Client: My target is the KH type-2 domain of small ribosomal subunit protein uS3 from Solibacter usitatus: LKAALRERLKSAGVSSIEVDRPGNKLRVTIRTSRPGIIIGRKGAEIEKLKQDMAKKTKREVFIDIQEVH

The starting design is an antibody Fv: VH: EVQLVQSGAEVKKPGASVKVSCKASGYIKGINNLHWVRQAPGQGLEWIGGIFVVVNFIKYRQKFQGRVTMTADTSTSTVYMELSSLRSEDTAVYYCARRSSSFSSDTNRYLLAVWGQGTLVTVSS VL: DVQVTQSPSSLSASVGDRVTITCRSSQSLLEDDDDDALSWYLHKPGKAPQLLIYEASNRASGVPDRFSGSGSGTDFTLTISSLQPEDFATYYCMQSYDFPVTFGQGTKVEIK

Predicted complex (target, then binder):
Amino acid sequence: LKAALRERLKSAGVSSIEVDRPGNKLRVTIRTSRPGIIIGRKGAEIEKLKQDMAKKTKREVFIDIQEVH
Amino acid sequence: EVQLVQSGAEVKKPGASVKVSCKASGYIKGINNLHWVRQAPGQGLEWIGGIFVVVNFIKYRQKFQGRVTMTADTSTSTVYMELSSLRSEDTAVYYCARRSSSFSSDTNRYLLAVWGQGTLVTVSS
Amino acid sequence: DVQVTQSPSSLSASVGDRVTITCRSSQSLLEDDDDDALSWYLHKPGKAPQLLIYEASNRASGVPDRFSGSGSGTDFTLTISSLQPEDFATYYCMQSYDFPVTFGQGTKVEIK
């Protein structure tokens, strides 16, 4: 999962991706130096990824973006 | 069709705060990403910041950092922008804006296709 | 920050004239997907801004074909092939490559 996310987002300055499974949920935290790329140009790609993860895992998916320097 | 309806004009004194609302109505996919832009008299458009609910992220332009707060109430499909420590230079029309609610993919969430009607905020003694 | 600079700041033109406005970015706005993060807006006093062009060259829905955008990377152009009475307004380019989102200073198109 992390490797696939990092590959899809490799141009967006991703420094780390954390995946937590609290209860019956899936939380993905993406730390990036370029949040504008992820939120703007990769926004549709992230929405599709969120939907795919929800289908595959049958969990409620949360995505958090954190800006790093 | 998504419409953005903003709260009414405000007159404030220097040092006060103002809170402007922006409600999404019509056919709604909720409030996902919403931007605030202002125009002071005789000036151009200035981006203030954006709130990006789907990814739990808020960004403010640095000159407003510490004076602006953006919040969202997803149950009412409303975003708020609060600006504190008002100065006369903050007199402007404040707009909220978002990308199209089109059913096709949109890779750029900064595309400001839908705009609120604007809210005049006047700061005077 | 990414800055965009428009030229000219204002111009006078007659109905039917071809109008050209330029926008220059302090860095390339081109992304890996070959899309430039540059858009153009029209703004009239008392009205909300209106999106004209996105991704440098794509007309937004309902925008007449006399409006066209061109350019890539750092240099962009908005062209109005035959100016109409409703086109007298202020025009802004906007970069959305990265935060903060920034606008050009505007170009006021006035009737001669």
């Amino acid at each position: 999962l992390k490797a696939a996310l990092r590959e899809r987002l490799k141009s967006a300055g991703v420094s780390s991706i954390e995946v937590d499974r609290p209860g019956n949920k899936l939380r993905v935290t993406i730390r990036t130096s370029r949040p504008g790329i992820i939120i703007g140009r990769k926004g549709a790609e992230i929405e599709k990824l969120k939907q795919d993860m929800a289908k595959k895992t049958k969990r409620e998916v949360f995505i958090d973006i954190q800006e790093v320097h | 069709e998504v419409q953005l309806v903003q709260s009414g004009a405000e007159v404030k004194k220097p040092g006060a705060s103002v809170k402007v609302s922006c409600k999404a109505s019509g056919y709604i996919k909720g409030i996902n990403n919403l931007h605030w832009v202002r125009q002071a008299p005789g000036q151009g458009l200035e981006w203030i910041g954006g709130i990006f609910v789907v990814v739990n992220f808020i960004k403010y332009r640095q000159k407003f950092q510490g004076r602006v707060t953006m919040t969202a109430d997803t149950s009412t499909s409303t975003v708020y922008m609060e600006l504190s420590s008002l100065r006369s230079e903050d007199t402007a029309v404040y707009y909220c804006a978002r990308r199209s609610s089109s059913f096709s993919s949109d890779t750029n969430r900064y595309l400001l296709a839908v705009w609120g009607q604007g809210t005049l905020v006047t700061v005077s003694s | 920050d990414v800055q965009v600079t428009q030229s000219p700041s204002s111009l006078s033109a007659s109905v039917g004239d071809r109008v050209t406005i330029t926008c220059r970015s302090s860095q390339s706005l081109l992304e890996d997907d070959d899309d430039d993060a540059l858009s153009w807006y029209l703004h009239k006093p008392g009205k909300a801004p209106q999106l004209l062009i996105y991704e440098a060259s794509n007309r937004a829905s309902g925008v007449p074909d006399r409006f066209s955008g061109s350019g890539s990377g750092t240099d962009f152009t908005l062209t109005i092939s035959s100016l109409q009475p409703e086109d007298f307004a202020t025009y802004y380019c906007m970069q959305s490559y990265d935060f903060p989102v920034t606008f050009g200073q505007g170009t006021k198109v006035e009737i001669k």

How does it sit?

Consultant: All structures and binding outcomes here are computed predictions, not measurements. H: and L: mark the heavy and light chains, each numbered sequentially; target residues have no prefix.

H:F52, H:V55, H:F57 and L:F99 gather around I39, in a hydrophobic patch that includes P35 and I65. H:V55 also makes a backbone hydrogen bond with I65, on a strand, while CDR-H3 lies along G36, G40 and G43. Around this core, H:N56 hydrogen-bonds to D64 and L:Y97 to R34, and salt bridges join H:K59 to E67 and L:E31 to R41.

Client: Is binding diminished in the H:V55→M / H:R109→H / L:D98→E mutant?

Consultant: Yes, predicted binding is diminished. In the starting design, H:V55 nestles against I39, I63 and I65, H:R109 lies along I39, G40 and G43, and L:D98 only grazes the target. The mutant has no reliable placement, so I can't say which contact suffers.

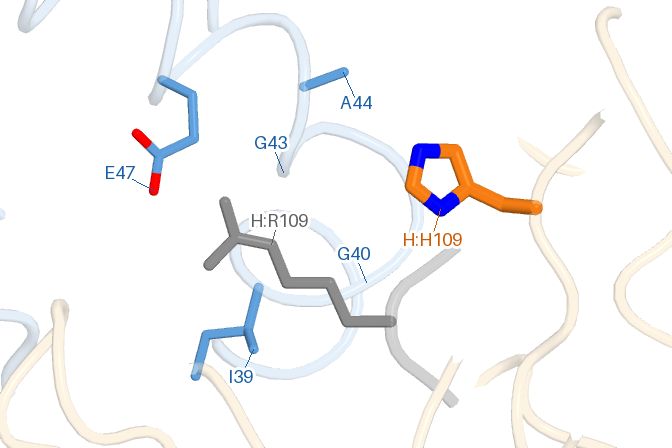
H:R109→H overlaid on the starting pose near I39, G40, G43, A44 and E47, with the old side chain gray, the new one orange and target residues blue. In every panel, a dashed line is a polar contact in that particular model; only those that persist from model to model count as bonds in the text.

Client: Would swapping the incumbent, our best design so far, for H:V55→L improve our hit?

Consultant: No, it's a predicted setback, with no dependable pose. Leucine is hydrophobic like valine but reaches farther, and may fit poorly against I39, I63 and I65 as this design sits.

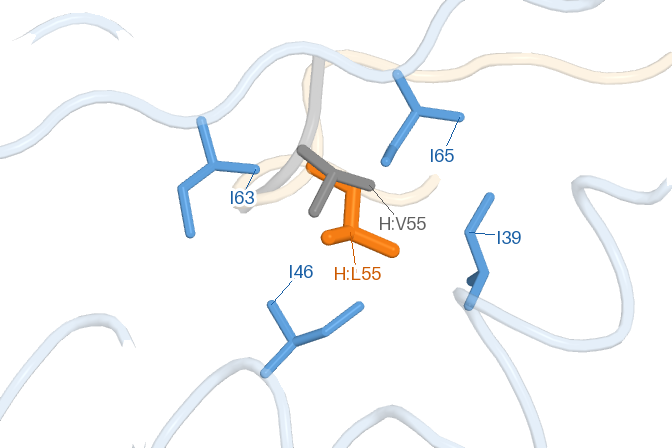
H:V55→L overlaid on the starting pose beside I39, I46, I63 and I65.

Client: Imagine a version differing only by H:F52→R / H:N56→F / L:Y97→R. How would its affinity compare?

Consultant: Its predicted affinity is lower, and its position is uncertain. Judging from the old contacts, one arginine brings charge to hydrophobic I39, the other may repel R34, and phenylalanine cannot supply asparagine's hydrogen bond to D64. Any of these could contribute.

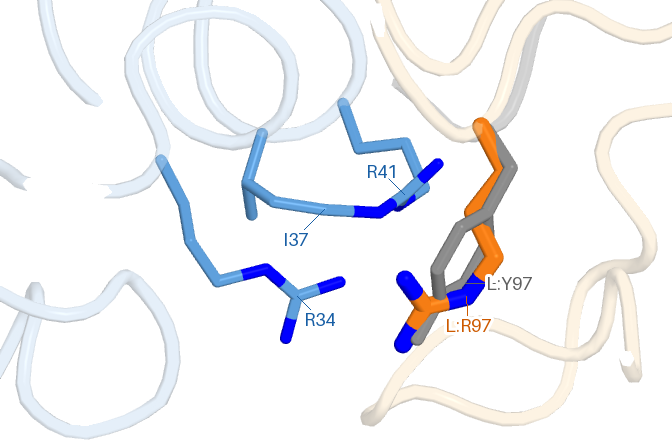
L:Y97→R overlaid on the starting pose near R34, I37 and R41.

Client: Can you tell me whether H:N56→V / L:D33→S / L:Y97→T improves or worsens binding?

Consultant: It worsens predicted binding. L:D33 has no lasting contact to lose, so I suspect the others: valine has no polar group for D64, and threonine may be too short for R34. No clear pose emerges to confirm that.

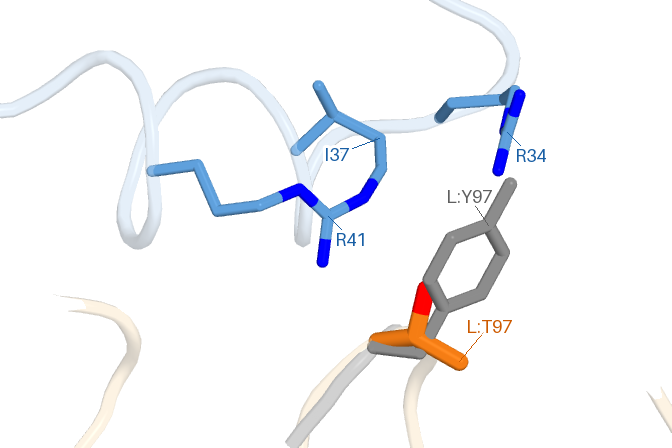
L:Y97→T set into the starting pose beside R34, I37 and R41.

Client: Does H:V55→R / H:R109→T / L:Y97→E retain, exceed or fall short of the incumbent's binding?

Consultant: It falls short in the prediction and finds no convincing placement. Burying arginine among three target isoleucines is plausibly costly, though shortening H:109 and taking the ring away from R34 could also matter.

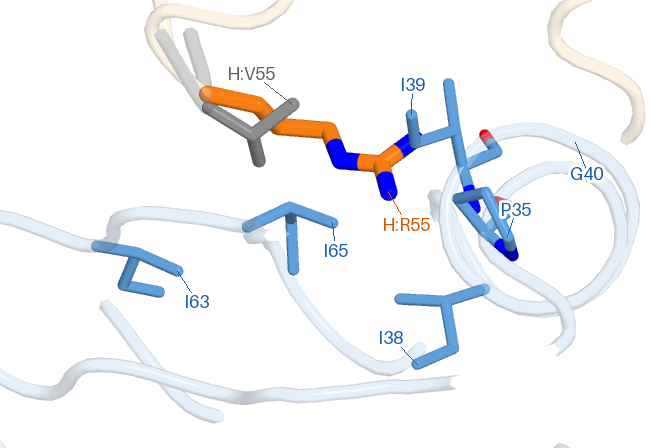
H:V55→R overlaid on the starting pose near P35, I39, I63 and I65.

Client: Could H:N108→Y / H:R109→L / L:D35→V weaken the interaction?

Consultant: Unlikely; it is predicted to strengthen it, and becomes the incumbent. H:L109 keeps arginine's packing against I39 and G43, though the backbone bond to G40 goes. Neither H:Y108 nor L:V35 holds a steady contact, but new hydrogen bonds link the H:V54 backbone to K50 and L:D98 to the G36 backbone. Leucine may suit this nonpolar surface better, although no mutation can take sole credit.

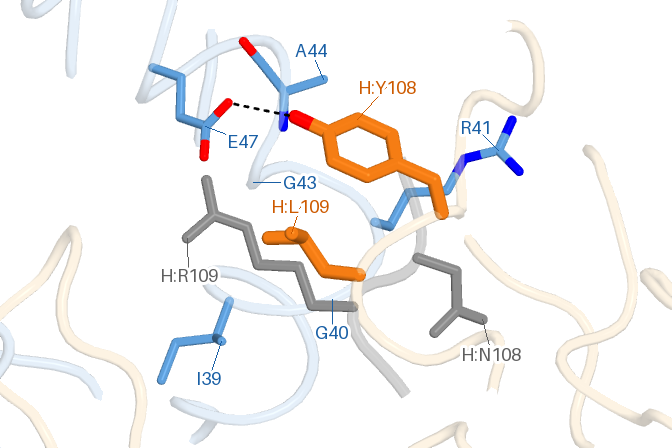
H:R109→L and H:N108→Y with I39, G40, R41, G43, A44 and E47.

Client: Is binding diminished with H:F57→E?

Consultant: Yes, predicted binding is greatly diminished, and no trustworthy pose remains. The phenylalanine covers P35, I39, I65 and E67. Glutamate probably forfeits that packing while placing a negative charge near E67.

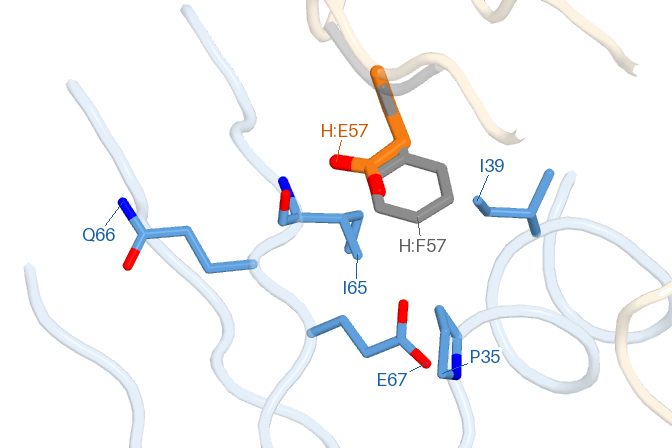
H:F57→E overlaid on the incumbent's pose near P35, I39, I65 and E67.

Client: Would switching to H:F57→I / H:F103→Y / L:F99→V be an improvement?

Consultant: No, it's a large predicted setback. H:F57 and L:F99 both press against P35 and I39, whereas H:F103 has no regular contact. The mutant can't be placed reliably, but two smaller, branched side chains may leave the patch poorly covered.

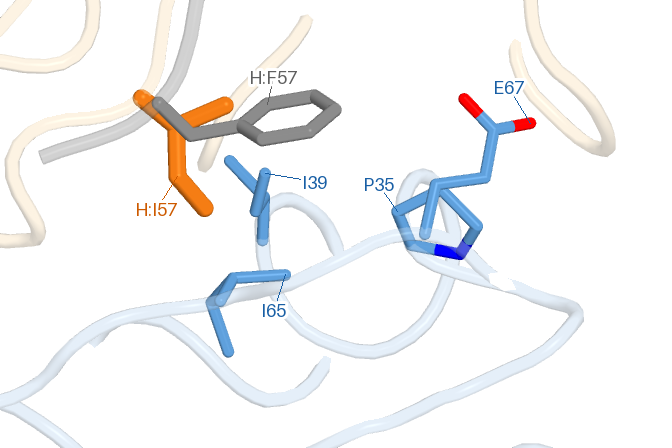
H:F57→I overlaid on the incumbent's pose beside P35, I39, I65 and E67.

Client: Suppose only H:N56→G / L:F99→V differs from the incumbent. How does affinity compare?

Consultant: Expected affinity is much lower, with the pose unresolved. Glycine removes the side chain beside D64 and may loosen CDR-H2, while valine offers less surface to P35, G36 and I39. Both mutants carrying L:F99→V fare badly, but neither isolates it.

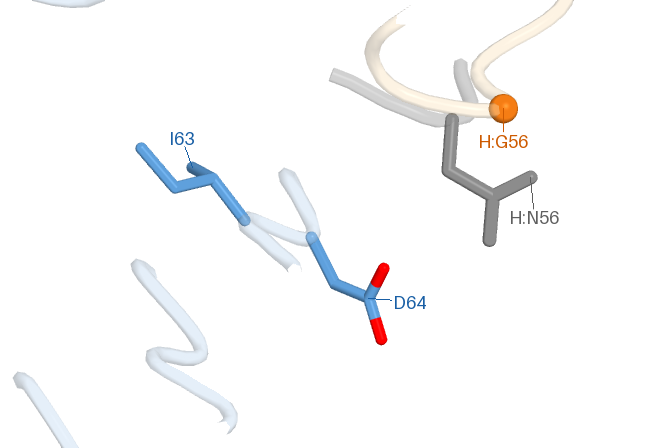
H:N56→G overlaid on the incumbent's pose beside I63 and D64.

Client: Does H:F57→I / H:Y110→F / L:V35→D improve or worsen binding?

Consultant: It sharply worsens modelled binding. It removes the H:F57 ring and the H:Y110 hydroxyl, the likely donor to the G36 backbone, and restores the starting aspartate at L:35. With no credible pose, I can't separate their effects.

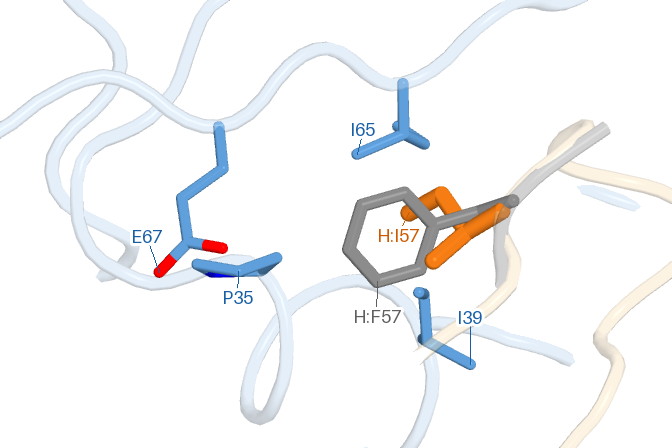
H:F57→I set into the incumbent's pose among P35, I39, I65 and E67.

Client: Does L:D32→Q / L:V35→E retain, exceed or fall short of the incumbent's binding?

Consultant: It retains about the same predicted binding, so the incumbent stays. L:Q32 gives up aspartate's hydrogen bond to S11 and salt bridge to K42, and the bridges from L:E31 to R41 and L:D98 to R34 also go. In exchange, R41 gains backbone hydrogen bonds from L:E35 and L:L29, plus packing from L:D34. This polar edge seems able to trade contacts.

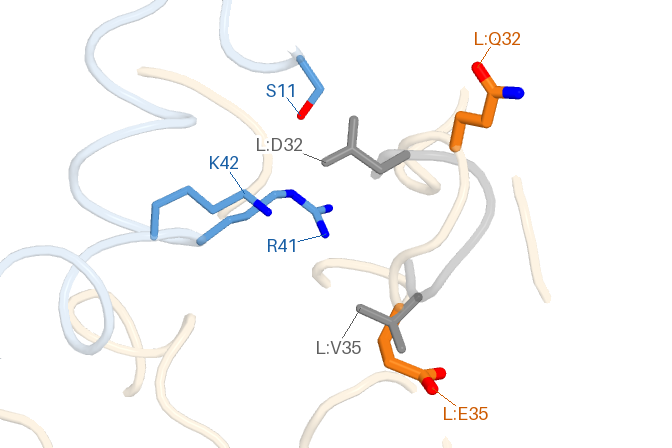
L:D32→Q and L:V35→E with S11, R41 and K42.

Client: Could H:Y108→S / L:D32→Y weaken the interaction?

Consultant: Unlikely; the prediction is stronger binding, and both mutations carry forward. H:S108 hydrogen-bonds to the G40 backbone, where tyrosine has no stable contact. L:Y32 rests against S11, replacing aspartate's polar links to S11 and K42.

Packing also appears between H:V55 and I46, H:N56 and D64, and H:S105 and A44, while the H:V54 bond to K50 and an H:R99 salt bridge to E47 disappear. A closer fit may outweigh those losses, but the credit belongs to the pair.

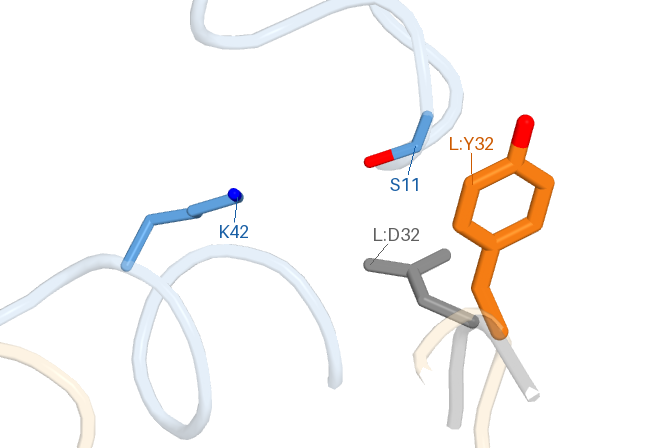
L:D32→Y beside S11 and K42.

Client: On this incumbent, is binding diminished by H:V55→L?

Consultant: No, predicted binding is greatly enhanced, and this becomes the incumbent. Leucine keeps the backbone bond to I65 and the contacts with I39 and I46, but its packing shifts from I65 to E47. H:N32 also settles against E47, while H:N56 loses its packing on D64.

The same mutation hurts the starting design. Presumably the intervening mutations, which bring H:55 into contact with I46, seat the loop where a longer side chain fits.

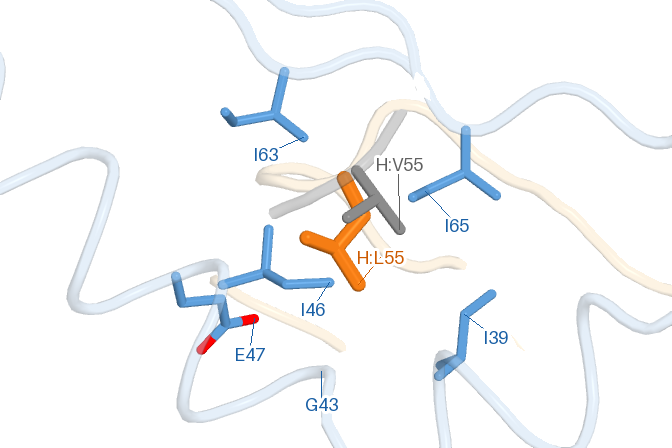
H:V55→L among I39, G43, I46, E47, I63 and I65.

Client: Would swapping the incumbent for H:N33→Y / L:Y32→L / L:F99→L improve our hit?

Consultant: No, it's a predicted setback. H:Y33 keeps the hydrogen bond to E47 and adds packing, but L:L32 only brushes S11 and R41, where tyrosine lies against both and K42. L:L99 keeps G36 but loses P35 and I39.

Elsewhere, H:L55 shifts from E47 to I63, H:S105 gains packing on E45, and R41 loses contacts with H:D106 and L:V35. Losing the two light-chain rings plausibly outweighs the gains.

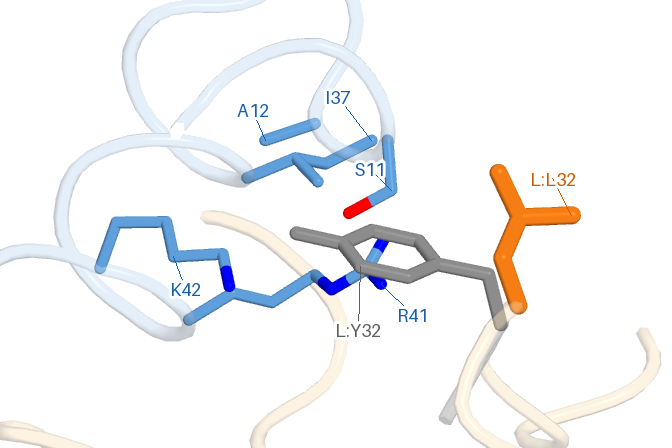
L:Y32→L with S11, A12, I37, R41 and K42.

Client: Imagine changing only H:F57→M. How would affinity compare?

Consultant: Computed affinity is far lower, with no well-defined pose. Methionine is hydrophobic, so that property alone seems insufficient. P35, I39 and I65 probably favor phenylalanine's broad, rigid face.

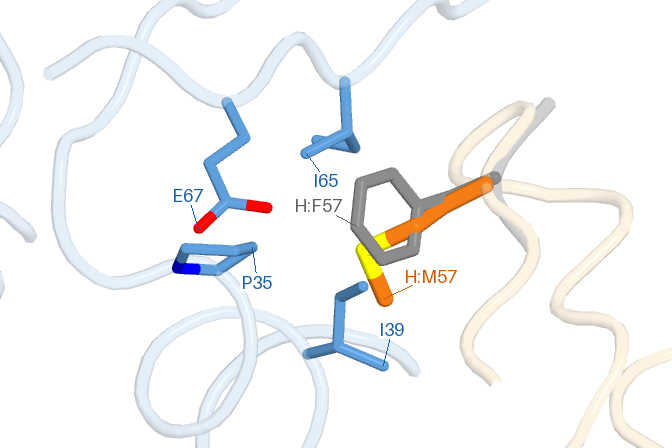
H:F57→M overlaid on the incumbent's pose near P35, I39, I65 and E67.

Client: Can you tell me whether H:N33→R / H:K59→R / L:Y97→V improves or worsens binding?

Consultant: It greatly worsens predicted binding. In the incumbent, H:N33 hydrogen-bonds to E47, H:K59 hardly reaches E67, and L:Y97 leans on I37. Arginine could complement E47 but may be too bulky, and valine may miss I37. Without a reliable pose, the cause stays open.

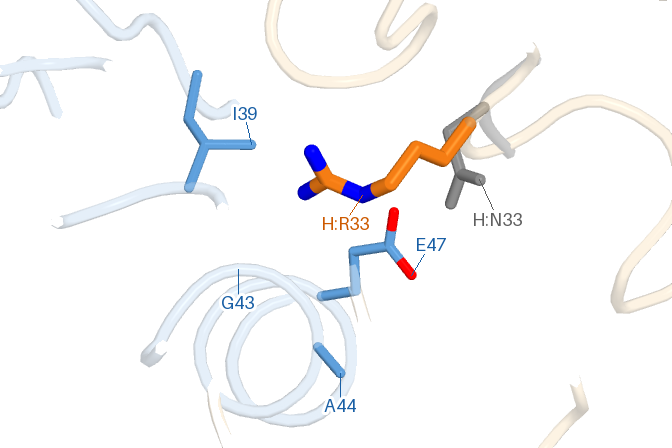
H:N33→R overlaid on the incumbent's pose near I39, G43, A44 and E47.

Client: Which design is best overall?

Consultant: The one carrying H:V55→L / H:N108→S / H:R109→L / L:D32→Y / L:D35→V. It has a confidently modelled interface and far better predicted binding than the start.

Its sequence is: VH: EVQLVQSGAEVKKPGASVKVSCKASGYIKGINNLHWVRQAPGQGLEWIGGIFVVLNFIKYRQKFQGRVTMTADTSTSTVYMELSSLRSEDTAVYYCARRSSSFSSDTSLYLLAVWGQGTLVTVSS VL: DVQVTQSPSSLSASVGDRVTITCRSSQSLLEYDDVDALSWYLHKPGKAPQLLIYEASNRASGVPDRFSGSGSGTDFTLTISSLQPEDFATYYCMQSYDFPVTFGQGTKVEIK

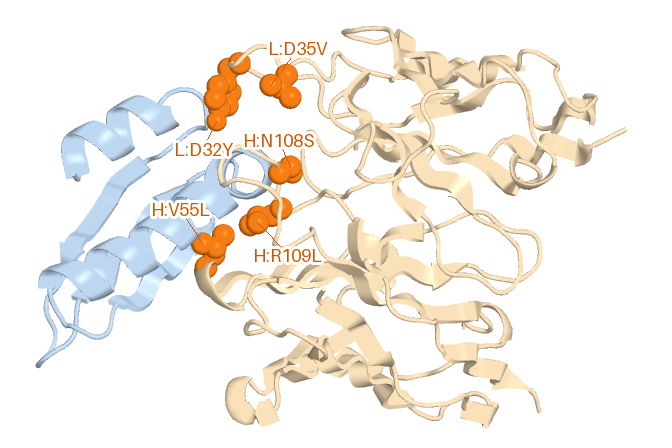
The final complex, with the target pale blue, the binder pale orange and side chains that differ from the start as orange spheres.

Client: So what does this target want from a binder?

Consultant: The predictions favor aromatic cover around P35, G36 and I39, supplied by H:F52, H:F57, H:Y110 and L:F99. The evidence is clearest for H:F57. At H:55, they favor a hydrophobic residue whose backbone pairs with I65, with leucine beating valine only alongside the other retained mutations.

Along G40 to A44, the preferred design uses small, polar H:S108 to reach the target backbone and nonpolar H:L109 for packing, though neither is tested alone. At the rim, H:N32 and H:N33 hydrogen-bond to E47, and H:N56 to D64. Acidic L:E31 and L:D33 pair with R41, and L:D98 with R34, while L:Y32 covers S11, R41 and K42 and L:Y97 meets I37.

The predictions argue against putting charge into the hydrophobic patch or replacing its rings with smaller or more flexible side chains. They are more forgiving of exchanged polar contacts around CDR-L1.